# Editing a nanobody against a Photobacterium carrier domain

The target was a carrier domain-containing protein from Photobacterium, possibly just one domain of it.

Target sequence: MKGSTMNKAEIINELCQYLETEVEDFCRETHLDTSFSRLGLDSMGHVQLSAILEKHTGQEIDPTLGFDYPTINSLINHLFSTAEEPANAL

Starting nanobody (VHH): QVQLVESGGGLVQAGGSLRLSCAASGSIDGFLVRGWYRQAPGKQRELVAAIFFDGGIIYADSVKGRFTLSRDNAKNTVYLQMNSLKPEDTAVYYCNVFIRSKYWGQGTQVTVSS

Predicted structure:
Amino acid sequence: MKGSTMNKAEIINELCQYLETEVEDFCRETHLDTSFSRLGLDSMGHVQLSAILEKHTGQEIDPTLGFDYPTINSLINHLFSTAEEPANAL
Amino acid sequence: QVQLVESGGGLVQAGGSLRLSCAASGSIDGFLVRGWYRQAPGKQRELVAAIFFDGGIIYADSVKGRFTLSRDNAKNTVYLQMNSLKPEDTAVYYCNVFIRSKYWGQGTQVTVSS
């Protein structure tokens, strides 16, 4: 089982790699705060975002989470702020 | 302002079927996702089925092949057809819609006796 500890940079990288394949002109330097809706992400894209997050967290992720936290940064902030204790806190 | 009313729950024997309905009052034009969640006693609420703005439908693995989500746009209603019910499907079922925020119904009880 790869890495039991969540790695923010790895998660962001994989999300960006996926979006680079799905979203024309995606730019990780300027689009981390652009909504998935404005990026044109469809339902399969939302499902894939949740699958990426499940891979890194080891927990089931609601495939609709990207509507509650509609940017890469908001999604990441949610994941790392709601961990009961951040993986490196204690 | 949106109100959601669930109906169709009840008591059924294992192997039986129920059809849940979720009627929306108020405008849901521009919805991003509509669907069904369920919560069994002592468990977290979990997604059962959802339909996205582009018509894509997803199901929880535990219900695939047994449950079917559909909608009637003229009635502003989504349906959850639940076949081959198991005692593990016992829960309060909630519908929701997301437009700019989430709207939830009050829930409908589904009890599957063994």

The target site comprised S37, S43, H46, V47, F67 and D68 in helices, and L41, D42, E60, D62, P63 and T64 in loops. Numbering runs sequentially along each chain, without an antibody scheme. All structures and outcomes here were computed, and none was measured. Each variant was compared with the working design, the best up to that point.

## 1. F52H and F98Y

With F52H in CDR2 and F98Y in CDR3, predicted affinity fell sharply. Binder F52 had rested against target S43, H46 and F67, and binder F98 against target F67 and D68. Both rings became more polar, but no reliable complex emerged to show which mattered.

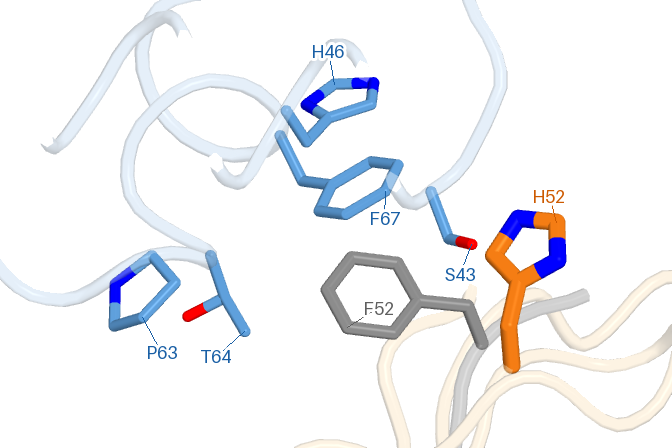
F52H overlaid on the earlier pose near target S43, H46 and F67, with the old side chain gray, the new one orange and target residues blue. In every panel, a dashed line is a polar contact in that particular model; the text goes by what most predictions agree on, which may be fewer bonds.

## 2. I58T and K102N

Pairing I58T in CDR2 with K102N in CDR3 was predicted to weaken binding greatly. The placement became uncertain. Threonine offered less nonpolar surface for target P63, and neutral asparagine could not replace lysine's salt bridge to target D68, so either edit may have hurt.

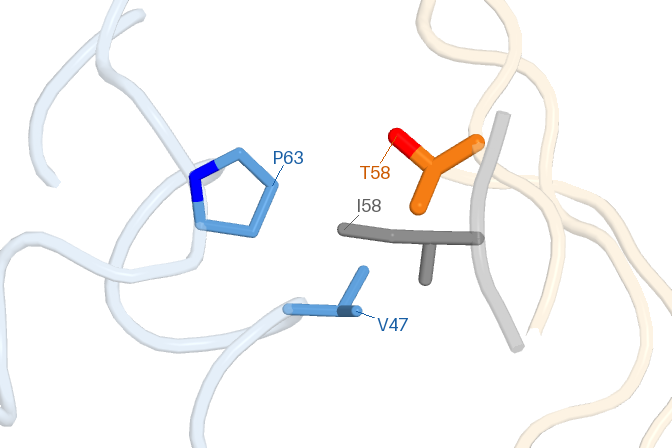
I58T beside target V47 and P63.

## 3. L32F and G56E

The variant with L32F in CDR1 and G56E in CDR2 ranked far lower. Binder L32 had touched target F67, while binder G56 only grazed target S43. Added bulk, or another acid near target D42, might explain the absence of a dependable pose.

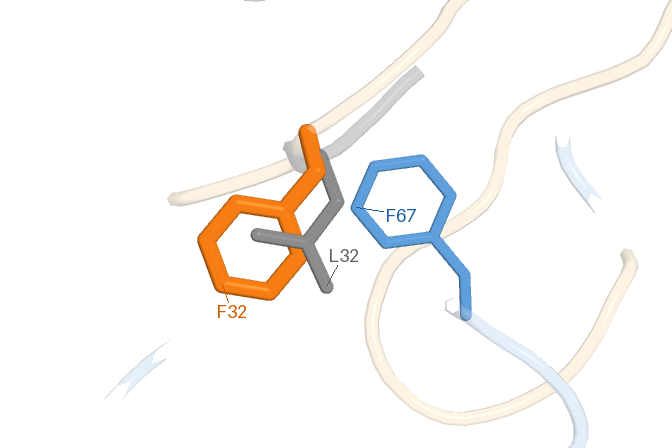
L32F overlaid on the earlier pose near target F67.

## 4. F52L and F53K

After the CDR2 edits F52L and F53K, the modelled interaction got much weaker. Neighbouring aromatic rings had both met target F67, with binder F53 also touching target D42. Removing them together may have cost too much packing, and no pose could be trusted.

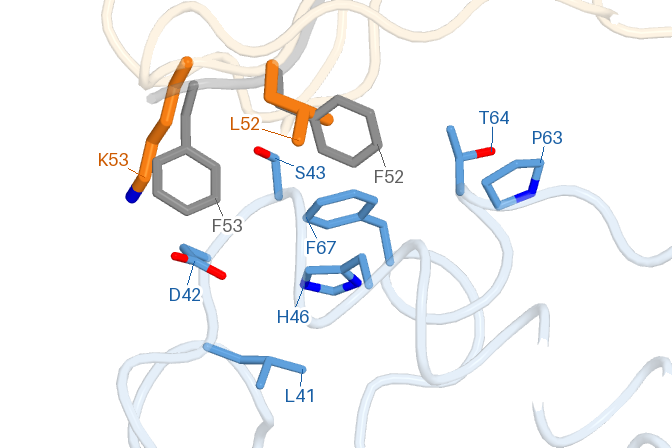
F52L and F53K overlaid on the earlier pose near target D42, S43, H46 and F67.

## 5. F98Y and K102R

With F98Y and K102R in CDR3, predicted affinity rose substantially. Binder Y98 stayed against target F67 and hydrogen-bonded to its backbone, though it left target D68. Binder R102 kept the D68 salt bridge, packed against that residue, and added hydrogen bonds to the side chain and backbone of target T64.

Tyrosine's hydroxyl and arginine's broad guanidinium group plausibly suited this polar patch, even though framework E46 now lay near the like-charged target E60. Both edits entered the working design. F98Y's success here cast suspicion on F52H in variant 1.

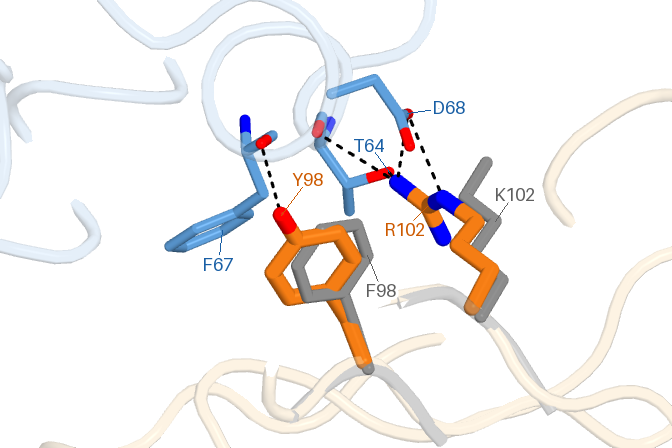
K102R and F98Y with target T64, F67 and D68.

## 6. V33R and F53W

Predicted binding was far weaker with V33R in CDR1 and F53W in CDR2. Binder V33 had fitted against target T64 and F67, and binder F53 against target D42 and F67. Both replacements were larger and may have crowded the interface, which was no longer modelled reliably.

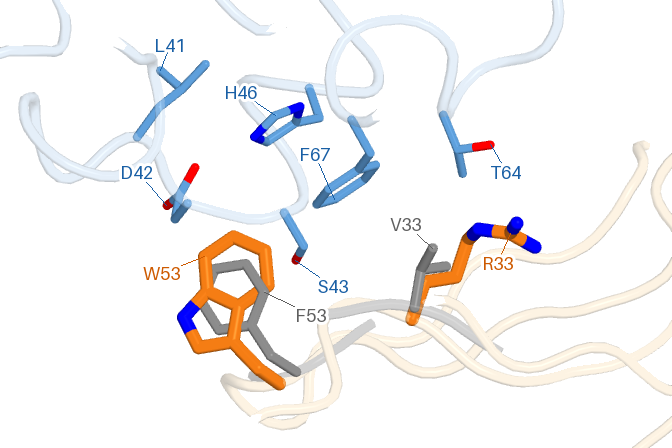
F53W and V33R near target D42, T64 and F67.

## 7. V33K and F52L

V33K with F52L ranked much lower. No convincing pose remained. A long, charged side chain replaced the compact valine and position 52 lost its ring, each potentially disturbing the nonpolar contact around target F67.

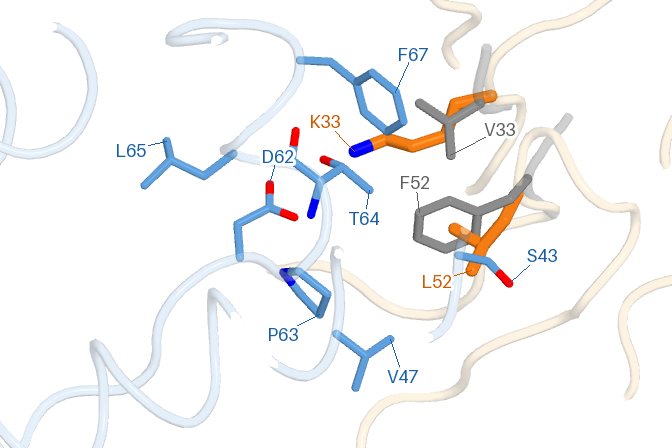
F52L and V33K overlaid on the earlier pose near target S43, T64 and F67.

## 8. F53Y and R102K

Combining F53Y with R102K made the modelled interaction much weaker. Binder Y53 retained target F67 but lost D42. Binder K102 formed a salt bridge with target D62, abandoning arginine's contacts with T64 and D68, while binder Y98 now touched D68. Positive charge alone seemed insufficient, although F53Y may have contributed.

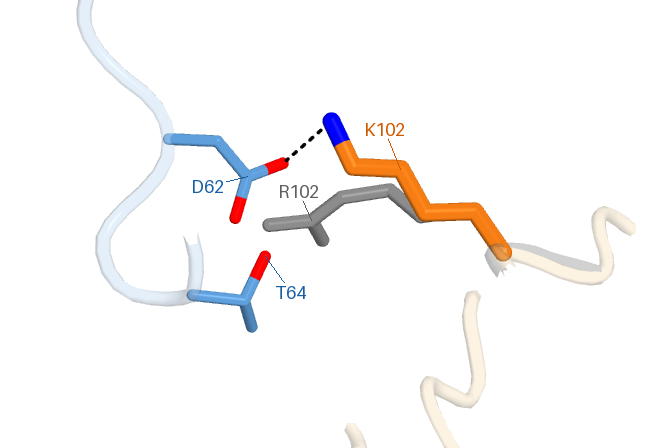
R102K near target D62 and T64, with the old binder laid onto the new pose.

## 9. V33A and R102K

Predicted affinity dropped steeply with V33A and R102K. Binder A33 only brushed target T64 and F67. Binder K102 paired with target D62 and hydrogen-bonded to T64, but lost the T64 backbone and D68. New contacts, from binder F52 to target P63 and binder Y98 to target D68, apparently did not compensate.

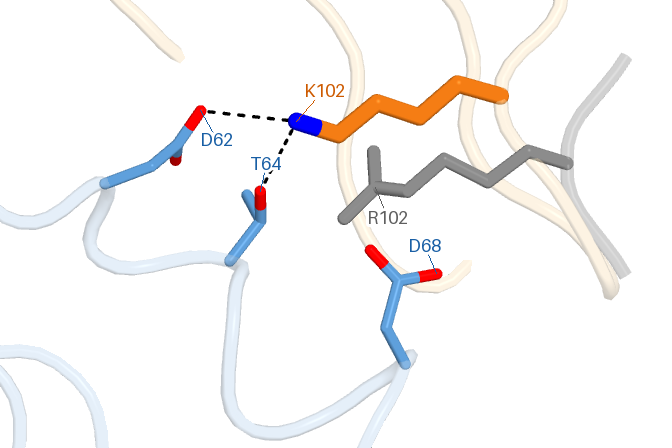
R102K with target D62, T64 and D68.

## 10. L32I and F52L

L32I plus F52L was predicted to weaken binding severely. Both positions had touched target F67 and both stayed hydrophobic, yet the pose became unreliable. Every F52L variant had now fared poorly, suggesting that ring shape mattered, though the edit was never tested alone.

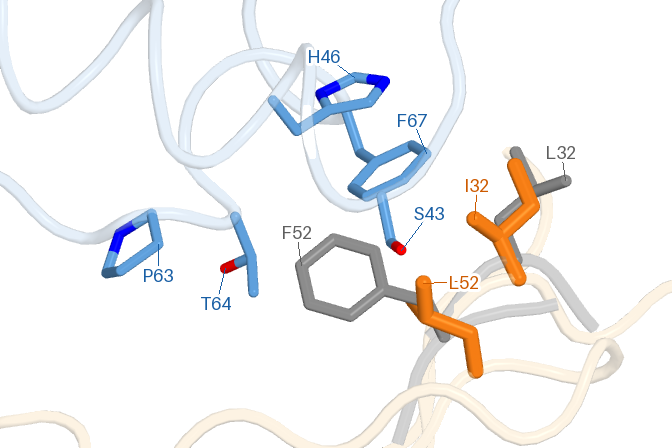
F52L and L32I overlaid on the earlier pose near target S43, H46 and F67.

## 11. L32K and I58V

With L32K and I58V, predicted binding was stronger. Binder K32 still lay against target F67, as lysine's hydrocarbon stem allows, and the smaller binder V58 still met target P63. These unchanged contacts did not explain the gain. Both edits were carried into the working design.

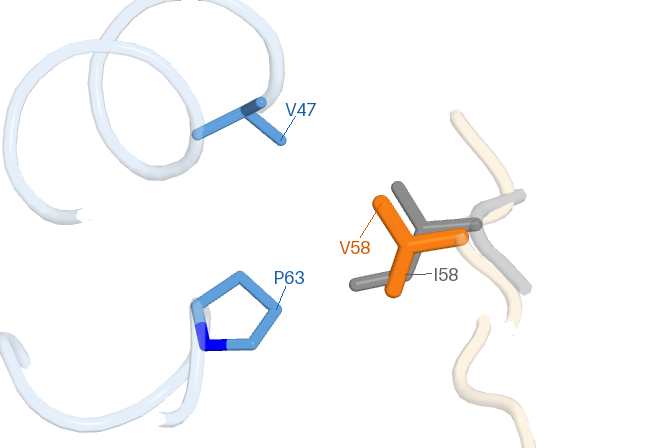
I58V beside target V47 and P63.

## 12. V33L and R102N

V33L together with R102N ranked far lower, and its placement was uncertain. Leucine may have been too large beside target T64 and F67. Asparagine, shorter than arginine and uncharged, could not preserve the salt bridge to target D68.

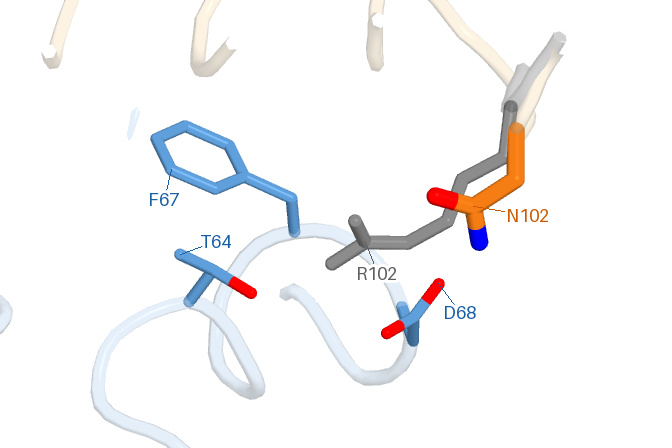
R102N overlaid on the earlier pose near target T64, F67 and D68.

## 13. K32Y and R102Y

The modelled interaction weakened greatly with K32Y and R102Y. No trustworthy pose was found. One tyrosine put a rigid ring beside target F67, and the other removed the charge facing target D68; either could have been responsible.

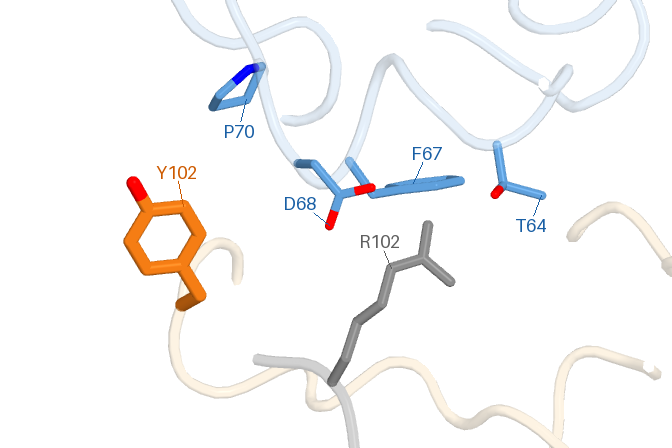
R102Y overlaid on the earlier pose near target T64, F67 and D68.

## 14. K32L and F53S

Predicted affinity fell with K32L and F53S. The restored leucine kept contact with target F67. Binder F53, which by now touched only target D42, gave way to a serine with no consistent partner, and framework D61 approached the like-charged target E60. Lost packing was a plausible cause, but the reversion may also have counted.

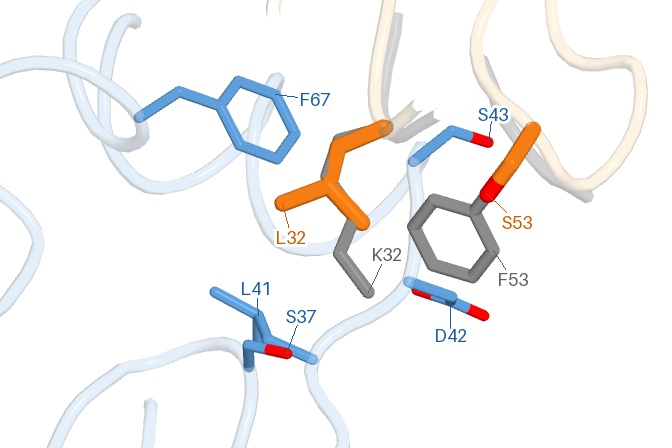
K32L and F53S near target D42, S43 and F67.

## 15. Y98L and R102K

Y98L with R102K gave much weaker predicted binding. Binder L98 touched target F67 without the backbone hydrogen bond, and binder K102 kept the D68 salt bridge but lost target T64. The pose shifted, bringing binder V58 against target V47 and separating binder F53 from target D42. The missing hydrogen bonds may have helped anchor the earlier orientation.

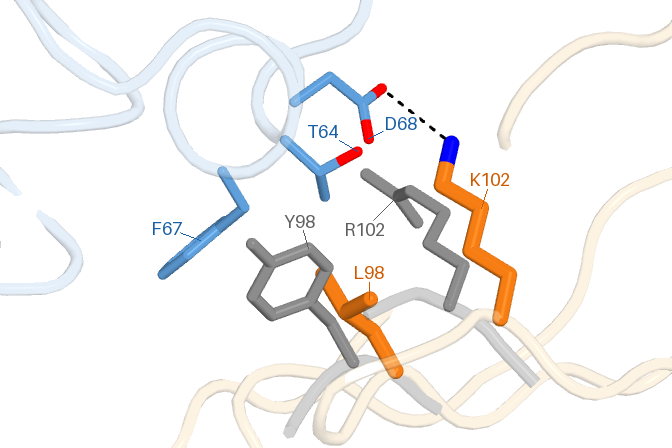
Y98L and R102K with target T64, F67 and D68.

## 16. F53H and Y98T

The variant carrying F53H and Y98T ranked lower. Binder H53 had no stable contact in place of target D42. Binder T98 scarcely reached target F67 and lost the backbone hydrogen bond, suggesting that a hydroxyl needed tyrosine's length to be useful there.

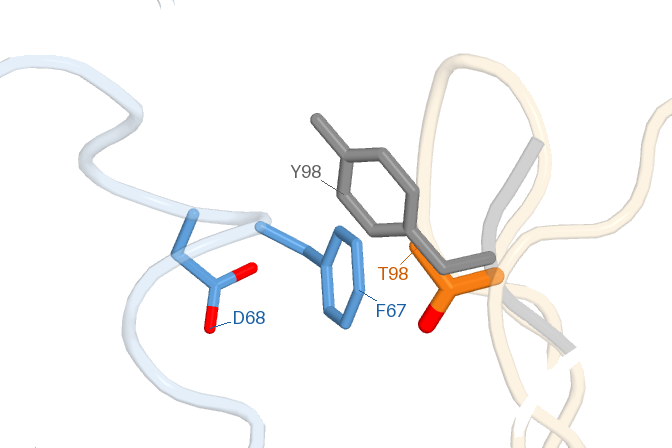
Y98T near target F67 and D68.

## 17. K32Y and F52N

K32Y combined with F52N was predicted to weaken binding drastically. The complex was not modelled with confidence. Small, polar asparagine probably could not cover target S43, H46 and F67 as phenylalanine had, although K32Y had also appeared in a poorly ranked variant.

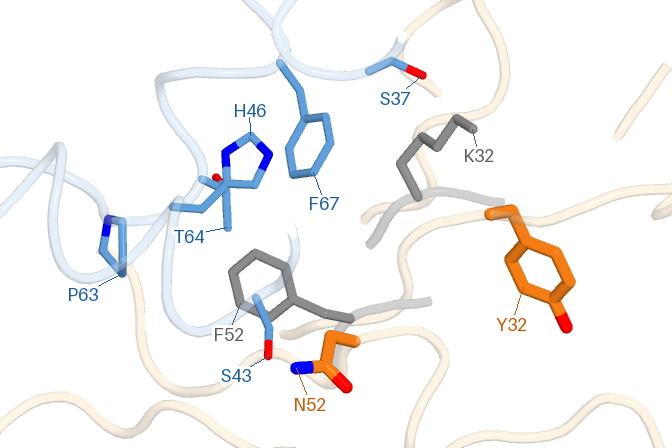
F52N and K32Y overlaid on the earlier pose near target S43, H46 and F67.

## The final design

Variant 11 was the best overall, carrying L32K, I58V, F98Y and K102R. It ranked far above the start, with a confidently predicted interface.

Final sequence: QVQLVESGGGLVQAGGSLRLSCAASGSIDGFKVRGWYRQAPGKQRELVAAIFFDGGIVYADSVKGRFTLSRDNAKNTVYLQMNSLKPEDTAVYYCNVYIRSRYWGQGTQVTVSS

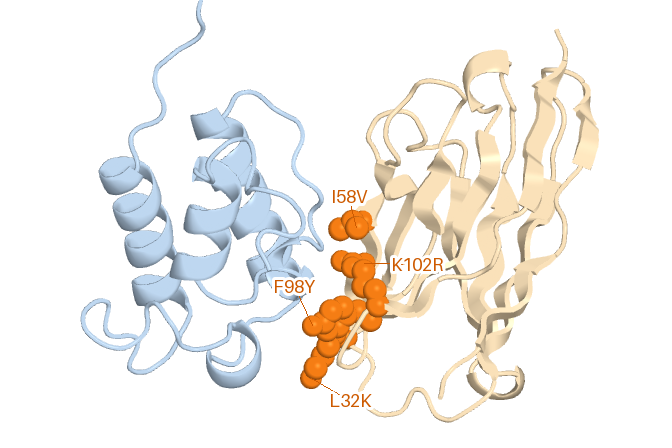
The final complex, with the target pale blue, the binder pale orange and side chains that differ from the start as orange spheres.

## What this target wants

The predictions favored surrounding target F67 with binder K32, compact V33, aromatic F52 and Y98, whose hydroxyl could reach the target backbone. They favored arginine at binder position 102, linking target T64 and D68, phenylalanine at 53 against target D42, and valine at 58 against target P63.

Other binder contacts went untested: framework Y37 hydrogen-bonded to target D62 and T64, framework L47 met target P63, and CDR2 D54 hydrogen-bonded to target S43 despite lying near the like-charged D42.

The predictions argued against replacing binder F52, F53 or R102, resizing V33, shortening Y98, or placing a ring at 32. Because every variant contained paired edits, these preferences remained inferences about individual positions.